Mutating a minibinder against a MarR family regulator

Target, a MarR family transcriptional regulator from Actinomycetes: MFTELDRHRRTLSQRATLGTADMRLLWLLSDDEPRTLKQIAERLGLEQSTANRQVNAAVTAGLLVRERDHSAAPYRFTATPRGAREFERNLHATLDTYRHALNALGPDRARFLDLLQKFLDACGGSLDAETTVIRRDELG

Starting binder, 65 residues: SREEKREKAFRIILRFYQKSLFFGPEDISEEDYEEFREVREEFKGDDFLKDLEVMLLLFYYFLFN

Backbone model:
């Protein structure tokens, strides 16, 4: 039931020390490549004003740092050491939650994963143009 | 050790998904694809890899919905 999934999403969000906005920023910036506000907004699909508020809040929280090479260069943002550590901690906690949920399926775990893979493969033919996470036709 | 191999695989997979989900094919180098393919072959049939990919897909889905 979709209502149950939404309830679980809200429960996970309430347990995390980082909000979803911060997790998105920190995942995007996890490669340590400095990025401008425009680049961040573009990659996260956010309006500039929304990205500005989220990035500034993250800087204030000590998760990101704003830098520039010289006075004429654009400002760019990277994760602080604390931001990177908090991202990893929250990521592992979330993945552990999902691992426990998978284990709770007991004997049905393998079938669930198999059916999910079949579903994703069926979607992949039409979803490869959108947001597929794997190039499933790599070996051809 | 086996745990060290799993940790290395985890980081490779996580970085690959960071690139594929936030950027696009033009930002994924041939080296990135090679590393990803090697990890998938090394852990082929292992529940570790299958679980990780599903969990990261769920993580992405809930993060953006």
């Amino acid at each position: 039931m979709f209502t149950e999934l939404d309830r679980h999403r809200r429960t996970l969000s309430q347990r995390a020390t980082l909000g979803t906005a911060d997790m998105r920023l920190l995942w995007l910036l996890s490669d340590d490549e400095p990025r401008t506000l425009k680049q961040i907004a573009e990659r996260l699909g956010l309006e500039q004003s929304t990205a500005n508020r989220q990035v500034n809040a993250a800087v204030t929280a000590g998760l990101l740092v704003r830098e520039r090479d010289h006075s004429a260069a654009p400002y760019r943002f990277t994760a602080t050491p604390r931001g990177a550590r908090e991202f990893e901690r929250n990521l592992h906690a979330t993945l552990d939650t999902y691992r426990h949920a998978l284990n709770a399926l007991g004997p049905d775990r393998a079938r669930f994963l198999d059916l999910l893979q079949k579903f994703l493969d069926a979607c992949g033919g039409s979803l490869d143009a959108e947001t597929t996470v794997i190039r499933r036709d790599e070996l051809g | 050790s086996r745990e060290e191999k799993r940790e290395k695989a985890f980081r490779i997979i996580l970085r690959f998904y960071q690139k594929s989900l936030f950027f696009g094919p033009e930002d994924i180098s041939e080296e990135d694809y090679e590393e990803f393919r090697e990890v998938r072959e090394e852990f082929k049939g292992d529940d570790f890899l299958k679980d990780l990919e599903v969990m990261l897909l769920l993580f992405y889905y809930f993060l953006f919905n």

The site was largely helical and hydrophobic. Binder helix 1 lay against target Trp27, Leu28 and Leu91, while helix 3 also met Trp27 and reached Leu95, Tyr98, Leu113, Leu116 and Leu120. Charged target residues, including Glu88 and Arg109, offered salt bridges.

All structures and outcomes here were computed, and none was measured. Each variant was built on and compared with the reference, the best design up to that point. Mutated residues belong to the binder, and the partners they touch belong to the target.

1. S20L replaced a helix 1 serine that grazed target Val133. The variant was predicted to bind far better and became the reference. Leu20 made no lasting contact, although binder Leu58 gained packing on Leu116. The contacts hardly explain so large a gain; leucine's greater helix propensity may have helped.

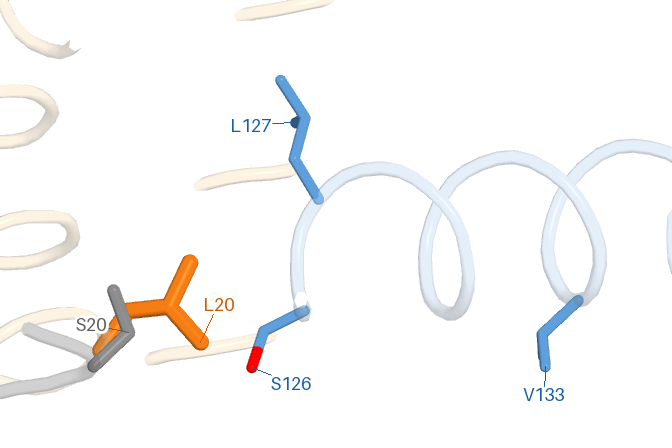
S20L near target Ser126, Leu127 and Val133, with the old side chain gray, the new one orange and target residues blue. Throughout, dashed lines are the polar contacts of just the one model drawn; the text follows the consensus of the predictions, so the two can differ.

2. F16Y changed a helix 1 residue with no regular partner, and L52D a helix 3 residue that brushed target Leu95. The pair ranked lower and was dropped. Tyr16 grazed Ala129, Asp52 formed a salt bridge with Arg99, and the pose shifted. A charge beside the hydrophobic patch may have cost more than the bridge returned.

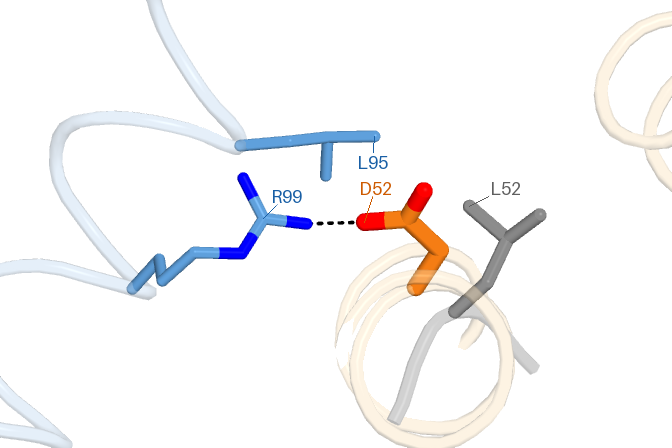
L52D with target Leu95 and Arg99.

3. K50R and Y61F altered two helix 3 residues, neither in sustained contact with the target. Together they were predicted to stabilize the complex, and both were kept. Arg50 lightly touched Ala110, Leu113 and Asp114, Phe61 packed against Leu120 and Cys123, and binder Asp47 gained a salt bridge to Arg109. Removing the hydroxyl plausibly let the ring settle on a nonpolar surface, though neither mutation was tested alone.

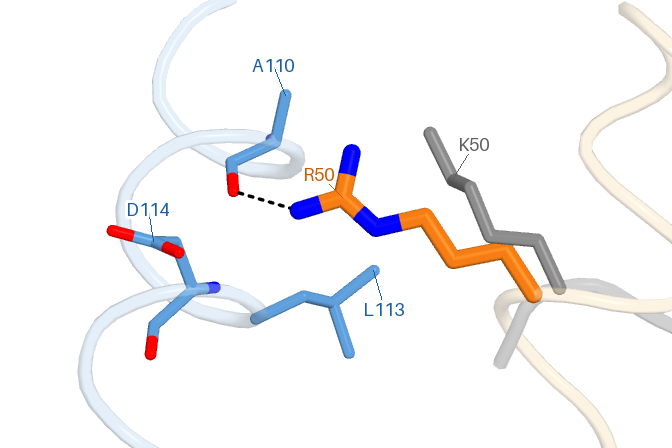
K50R with target Ala110, Leu113 and Asp114.

4. F22D, D51W and F59W came together. Phe22, in helix 1, had packed against target Trp27, Leu28 and Leu44. In helix 3, Asp51 had paired with Arg109, and Phe59 had nestled among Met23, Trp27, Leu91 and Thr94. The variant ranked far lower, and no reliable pose emerged. Charging a hydrophobic contact, removing a salt bridge or crowding a pocket could each have been responsible.

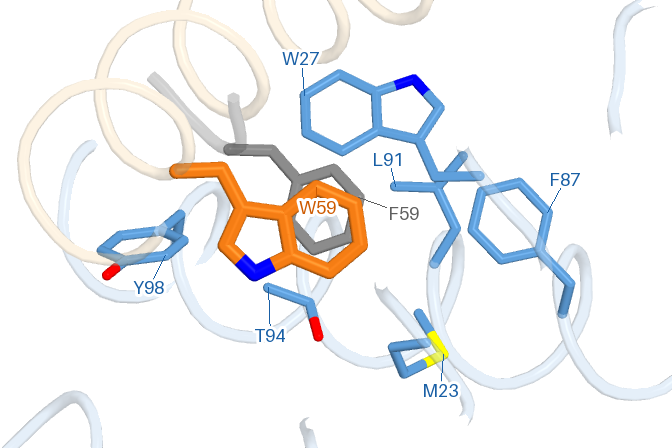
F59W among target Met23, Trp27, Phe87, Leu91, Thr94 and Tyr98.

5. L20F enlarged a leucine that now skimmed target Asp128 and Ile134, while R40Y in helix 2 and N65Y at the C-terminus replaced residues without steady partners. Predicted binding was far worse. Phe20 only grazed Arg135, neither tyrosine engaged the target, and binder Phe61 lost Leu120. The added rings apparently found little to pack against.

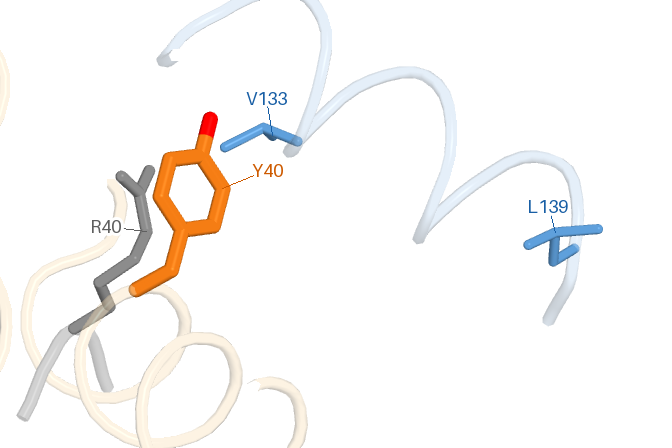
R40Y with target Val133 and Leu139.

6. F62H changed a helix 3 ring that rested on target Arg9. This single mutation was predicted to destabilize the complex greatly. His62 lay against Thr20 instead, binder Phe61 lost Leu120, and binder Arg50 approached the like-charged Arg109. A smaller, more polar ring may have held this end of the helix less well.

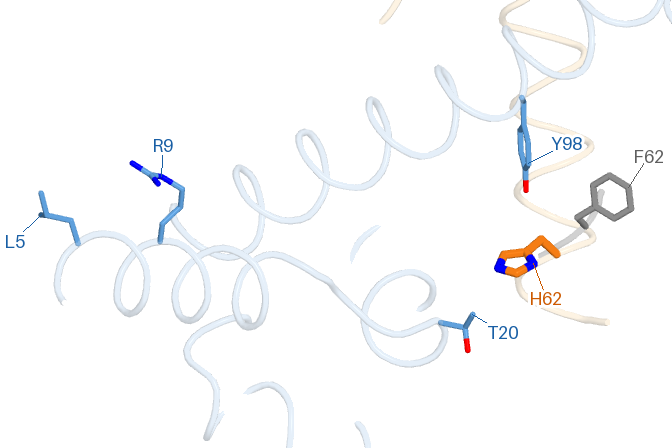
F62H with target Leu5, Arg9, Thr20 and Tyr98.

7. L14F enlarged a helix 1 residue lying on target Trp27 and Leu91. It ranked lower and was set aside. Phe14 added Phe87 to those partners, but the pose shifted, and binder Gln18 lost its hydrogen bond to Asp31, Met55 its packing on Leu102, and Phe61 its packing on Leu120. In this background, fitting the ring seemed to cost contacts elsewhere.

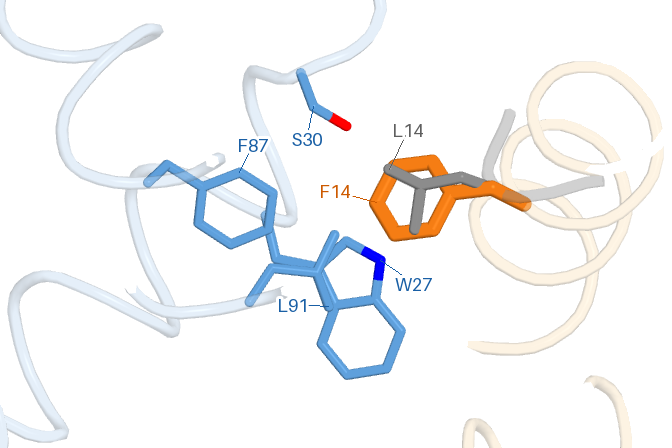
L14F with target Trp27, Ser30, Phe87 and Leu91.

8. R11H in helix 1 and D47R in a loop replaced the salt bridge partners of target Glu88 and Arg109, respectively, and F61V shrank the ring on Leu120 and Cys123. The variant was predicted to bind worse. His11 hydrogen-bonded to Glu88, Arg47 faced the positive Arg109, and Val61 fell out of contact. Weaker charge pairing and lost packing probably shared the blame.

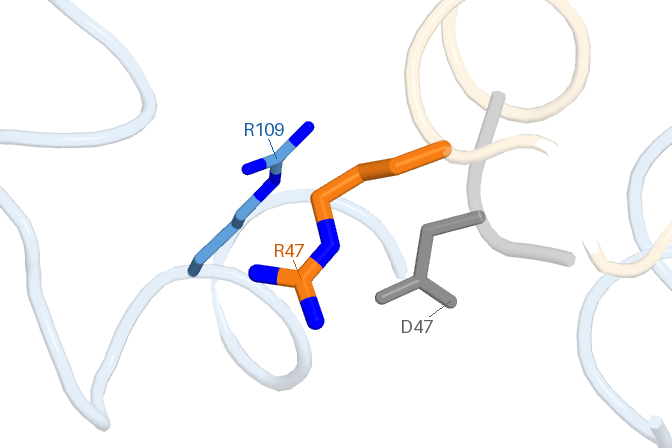
D47R beside target Arg109.

9. F22M exchanged the ring on target Trp27, Leu28 and Leu44 for a flexible chain. The ranking fell sharply. Met22 kept Trp27 and Leu28 but missed Leu44, the pose shifted, and binder Leu21 lost Trp27. Hydrophobicity alone seemed insufficient here; the ring's breadth and rigidity probably mattered.

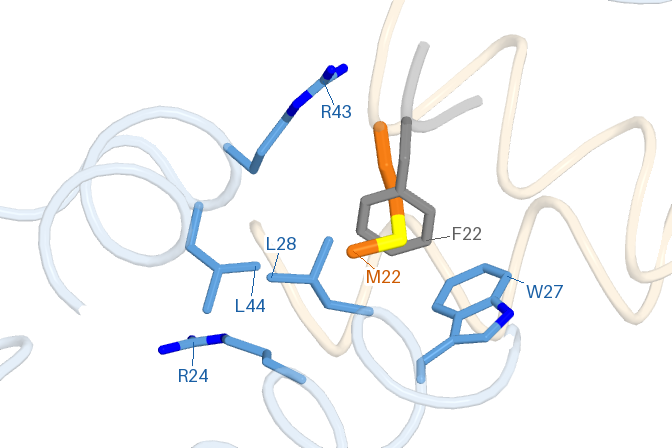
F22M with target Arg24, Trp27, Leu28, Arg43 and Leu44.

10. L21E replaced a helix 1 contact with target Trp27, while in helix 3 E53Y removed the partner of Arg135 and L58Q a contact with Tyr98. The combination was predicted to bind far worse. In a different pose, Glu21 paired with Arg9, Tyr53 brushed Glu130, and Gln58 hydrogen-bonded to Gln117 and the Leu113 backbone. These polar bonds apparently could not replace the original leucine packing.

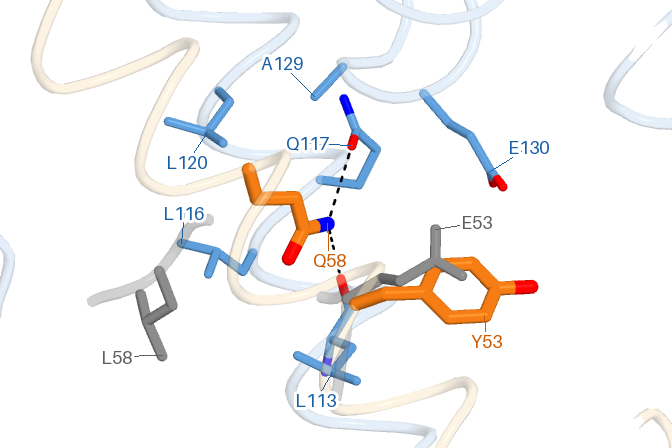
L58Q and E53Y, with the old binder laid onto the new pose, near target Leu113, Leu116, Gln117, Leu120 and Glu130.

11. F22K replaced the ring on target Trp27, Leu28 and Leu44, and E53N neutralized the partner of Arg135. This variant ranked far lower and could not be placed with confidence. Lysine probably suited the hydrophobic patch poorly, consistent with the other losses at position 22, though the missing glutamate may have contributed.

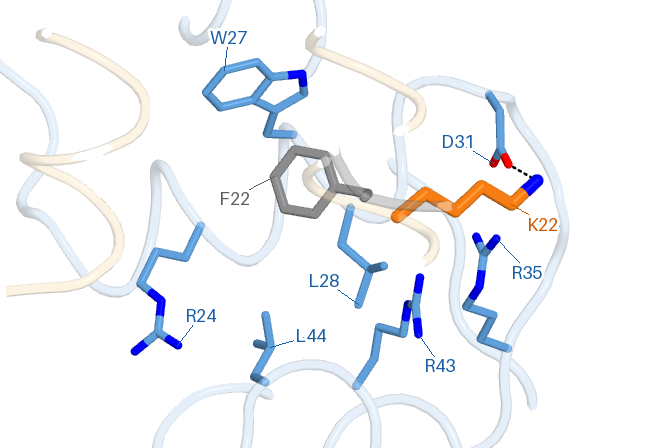
F22K with target Arg24, Trp27, Leu28, Arg35, Arg43 and Leu44.

12. F61Y and F62Y added hydroxyls to the ring on target Leu120 and Cys123 and the ring on Arg9. A large destabilization of the complex was predicted. Tyr62 kept Arg9 and added Leu12, but Tyr61 lost its packing. That echoed the starting tyrosine and suggested that position 61 preferred a wholly nonpolar ring.

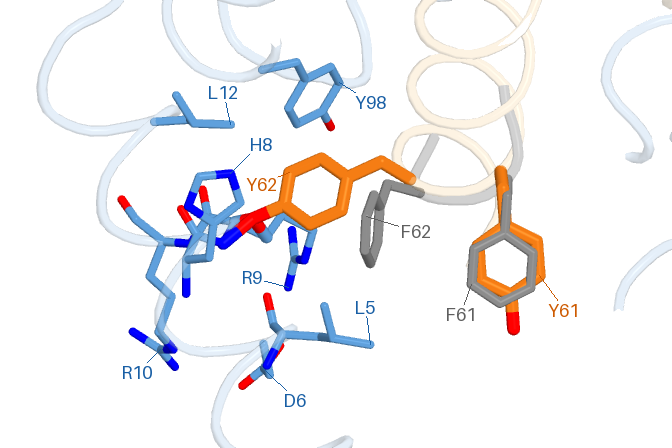
F62Y and F61Y, with target residues including Arg9, Leu12 and Tyr98.

13. R50F changed a residue that skimmed target Ala110, Leu113 and Asp114, and F64L a helix 3 ring on Arg24 and Leu44. The pair ranked far below the reference. Phe50 packed against Leu113 and Arg135, but Leu64 missed Leu44, and the backbone hydrogen bond between binder Leu63 and Arg24 disappeared. A loosened helix end may have outweighed the new packing.

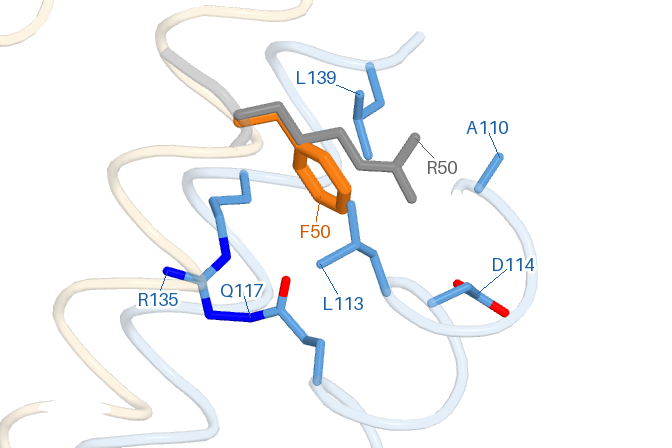
R50F with target Ala110, Leu113, Asp114, Gln117 and Arg135.

14. R40T altered a helix 2 residue without a regular partner, and L57A trimmed a helix 3 leucine that grazed target Leu120 and Arg135. The variant was predicted to bind far worse. Thr40 stayed unengaged and Ala57 met Glu130 in a shifted pose, while binder Val54 lost Leu116 and Met55 lost Leu102. Position 57 may have needed a longer side chain, or threonine may have weakened helix 2.

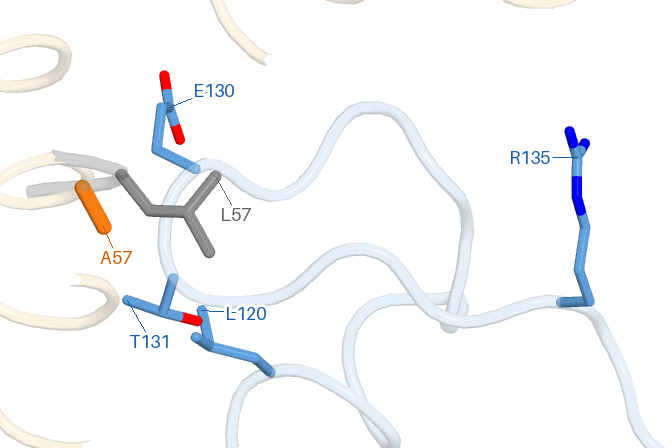
L57A with target Leu120, Glu130, Thr131 and Arg135.

15. P25W, in the loop after helix 1, and R37E, in helix 2, changed residues with no persistent target contact. They ranked far lower. Neither new side chain found a partner, but the pose shifted and binder Val54, Met55 and Phe61 each lost packing on a target leucine. The effect was presumably indirect, and the contacts do not reveal its source.

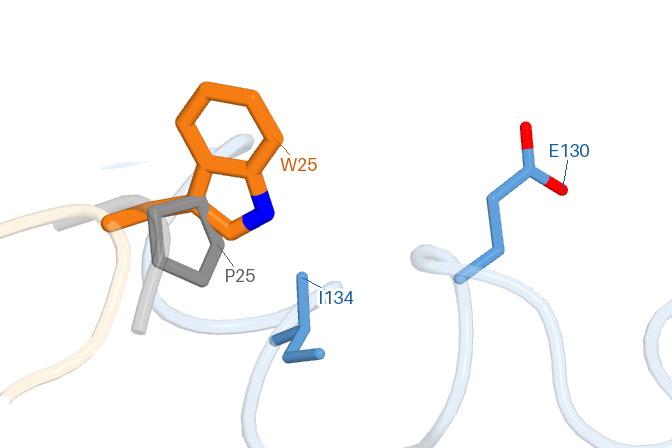
P25W with target Glu130 and Ile134.

16. L21F enlarged the residue on target Trp27, P25E replaced the unengaged loop proline, and L57K changed the leucine grazing Leu120 and Arg135. The trio was predicted to bind better and became the reference. Phe21 stayed on Trp27, Glu25 formed a salt bridge with Arg135 and a backbone hydrogen bond with Arg136, and Lys57 packed against Leu120 while pairing with Asp121. These additions may have outweighed the lost bridge from binder Asp47 to Arg109.

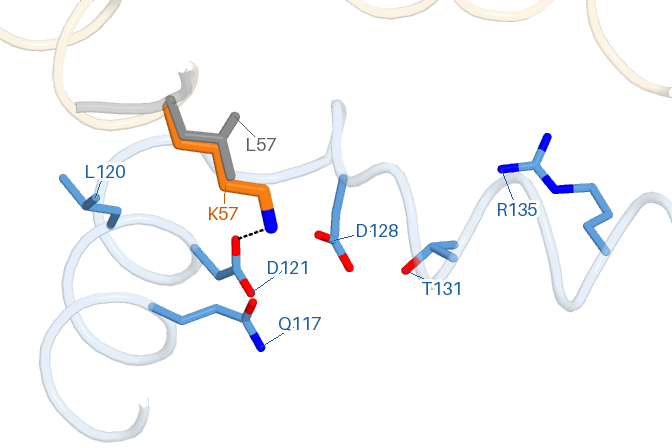
L57K with target Gln117, Leu120, Asp121 and Arg135.

17. L14F again enlarged the leucine on target Trp27 and Leu91, F16Y changed a ring brushing Ala129, and M55E replaced a helix 3 methionine on Tyr98, Arg99 and Leu102. The variant ranked higher, and all three were kept. Phe14 added Ser30 and Phe87, Tyr16 made no lasting contact, and Glu55 retained Tyr98 and Leu102. Binder Phe48 gained Arg99 and Arg50 hydrogen-bonded to Asn103, while Lys57 lost Leu120 and Asp121. Since L14F alone had ranked lower, its value may have depended on the surrounding sequence, or its companions supplied the gain.

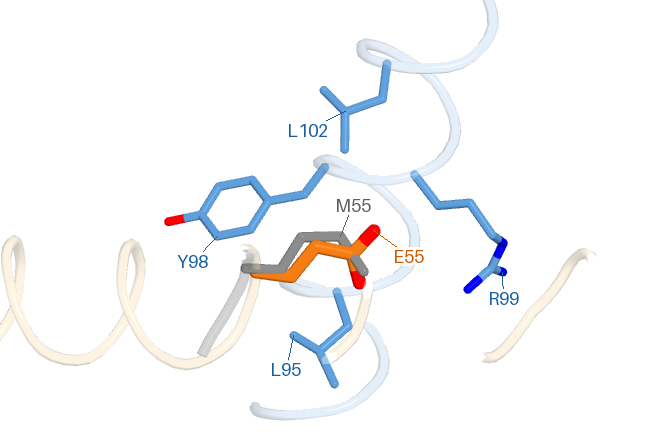
M55E with target Leu95, Tyr98, Arg99 and Leu102.

Variant 17 was the best overall and ranked far above the start, with a confidently predicted interface. It carried L14F, F16Y, S20L, L21F, P25E, K50R, M55E, L57K and Y61F.

Final binder: SREEKREKAFRIIFRYYQKLFFFGEEDISEEDYEEFREVREEFKGDDFLRDLEVELKLFYFFLFN

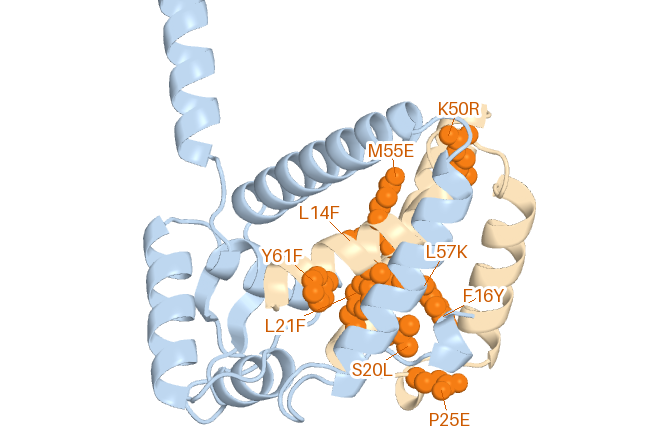
The final complex, with the target pale blue, the binder pale orange and side chains that differ from the start as orange spheres.

The predictions favored a hydrophobic cluster around target Trp27, supplied by binder positions 14, 21, 22, 59, 60 and 63, with phenylalanines at 22 and 64 reaching Leu44. Binder Val54, Leu58 and a nonpolar Phe61 covered the target's Leu113, Leu116 and Leu120 surface. Single mutations supported leucine over serine at 20, phenylalanine over methionine at 22, and phenylalanine over histidine at 62, although Phe62 made no steady contact in the final model.

At the rim, the favored designs kept binder Asp51 opposite Arg109 and accepted long charged side chains at 25, 50, 55 and 57, though these arrived in combinations and their partners varied. The predictions argued against charges at 21 or 22, a polar residue at 58, smaller side chains at 57, 61 or 64, and added rings with nothing to pack against, mostly on evidence from grouped mutations. New contacts were generally a poor trade when established hydrophobic packing was lost.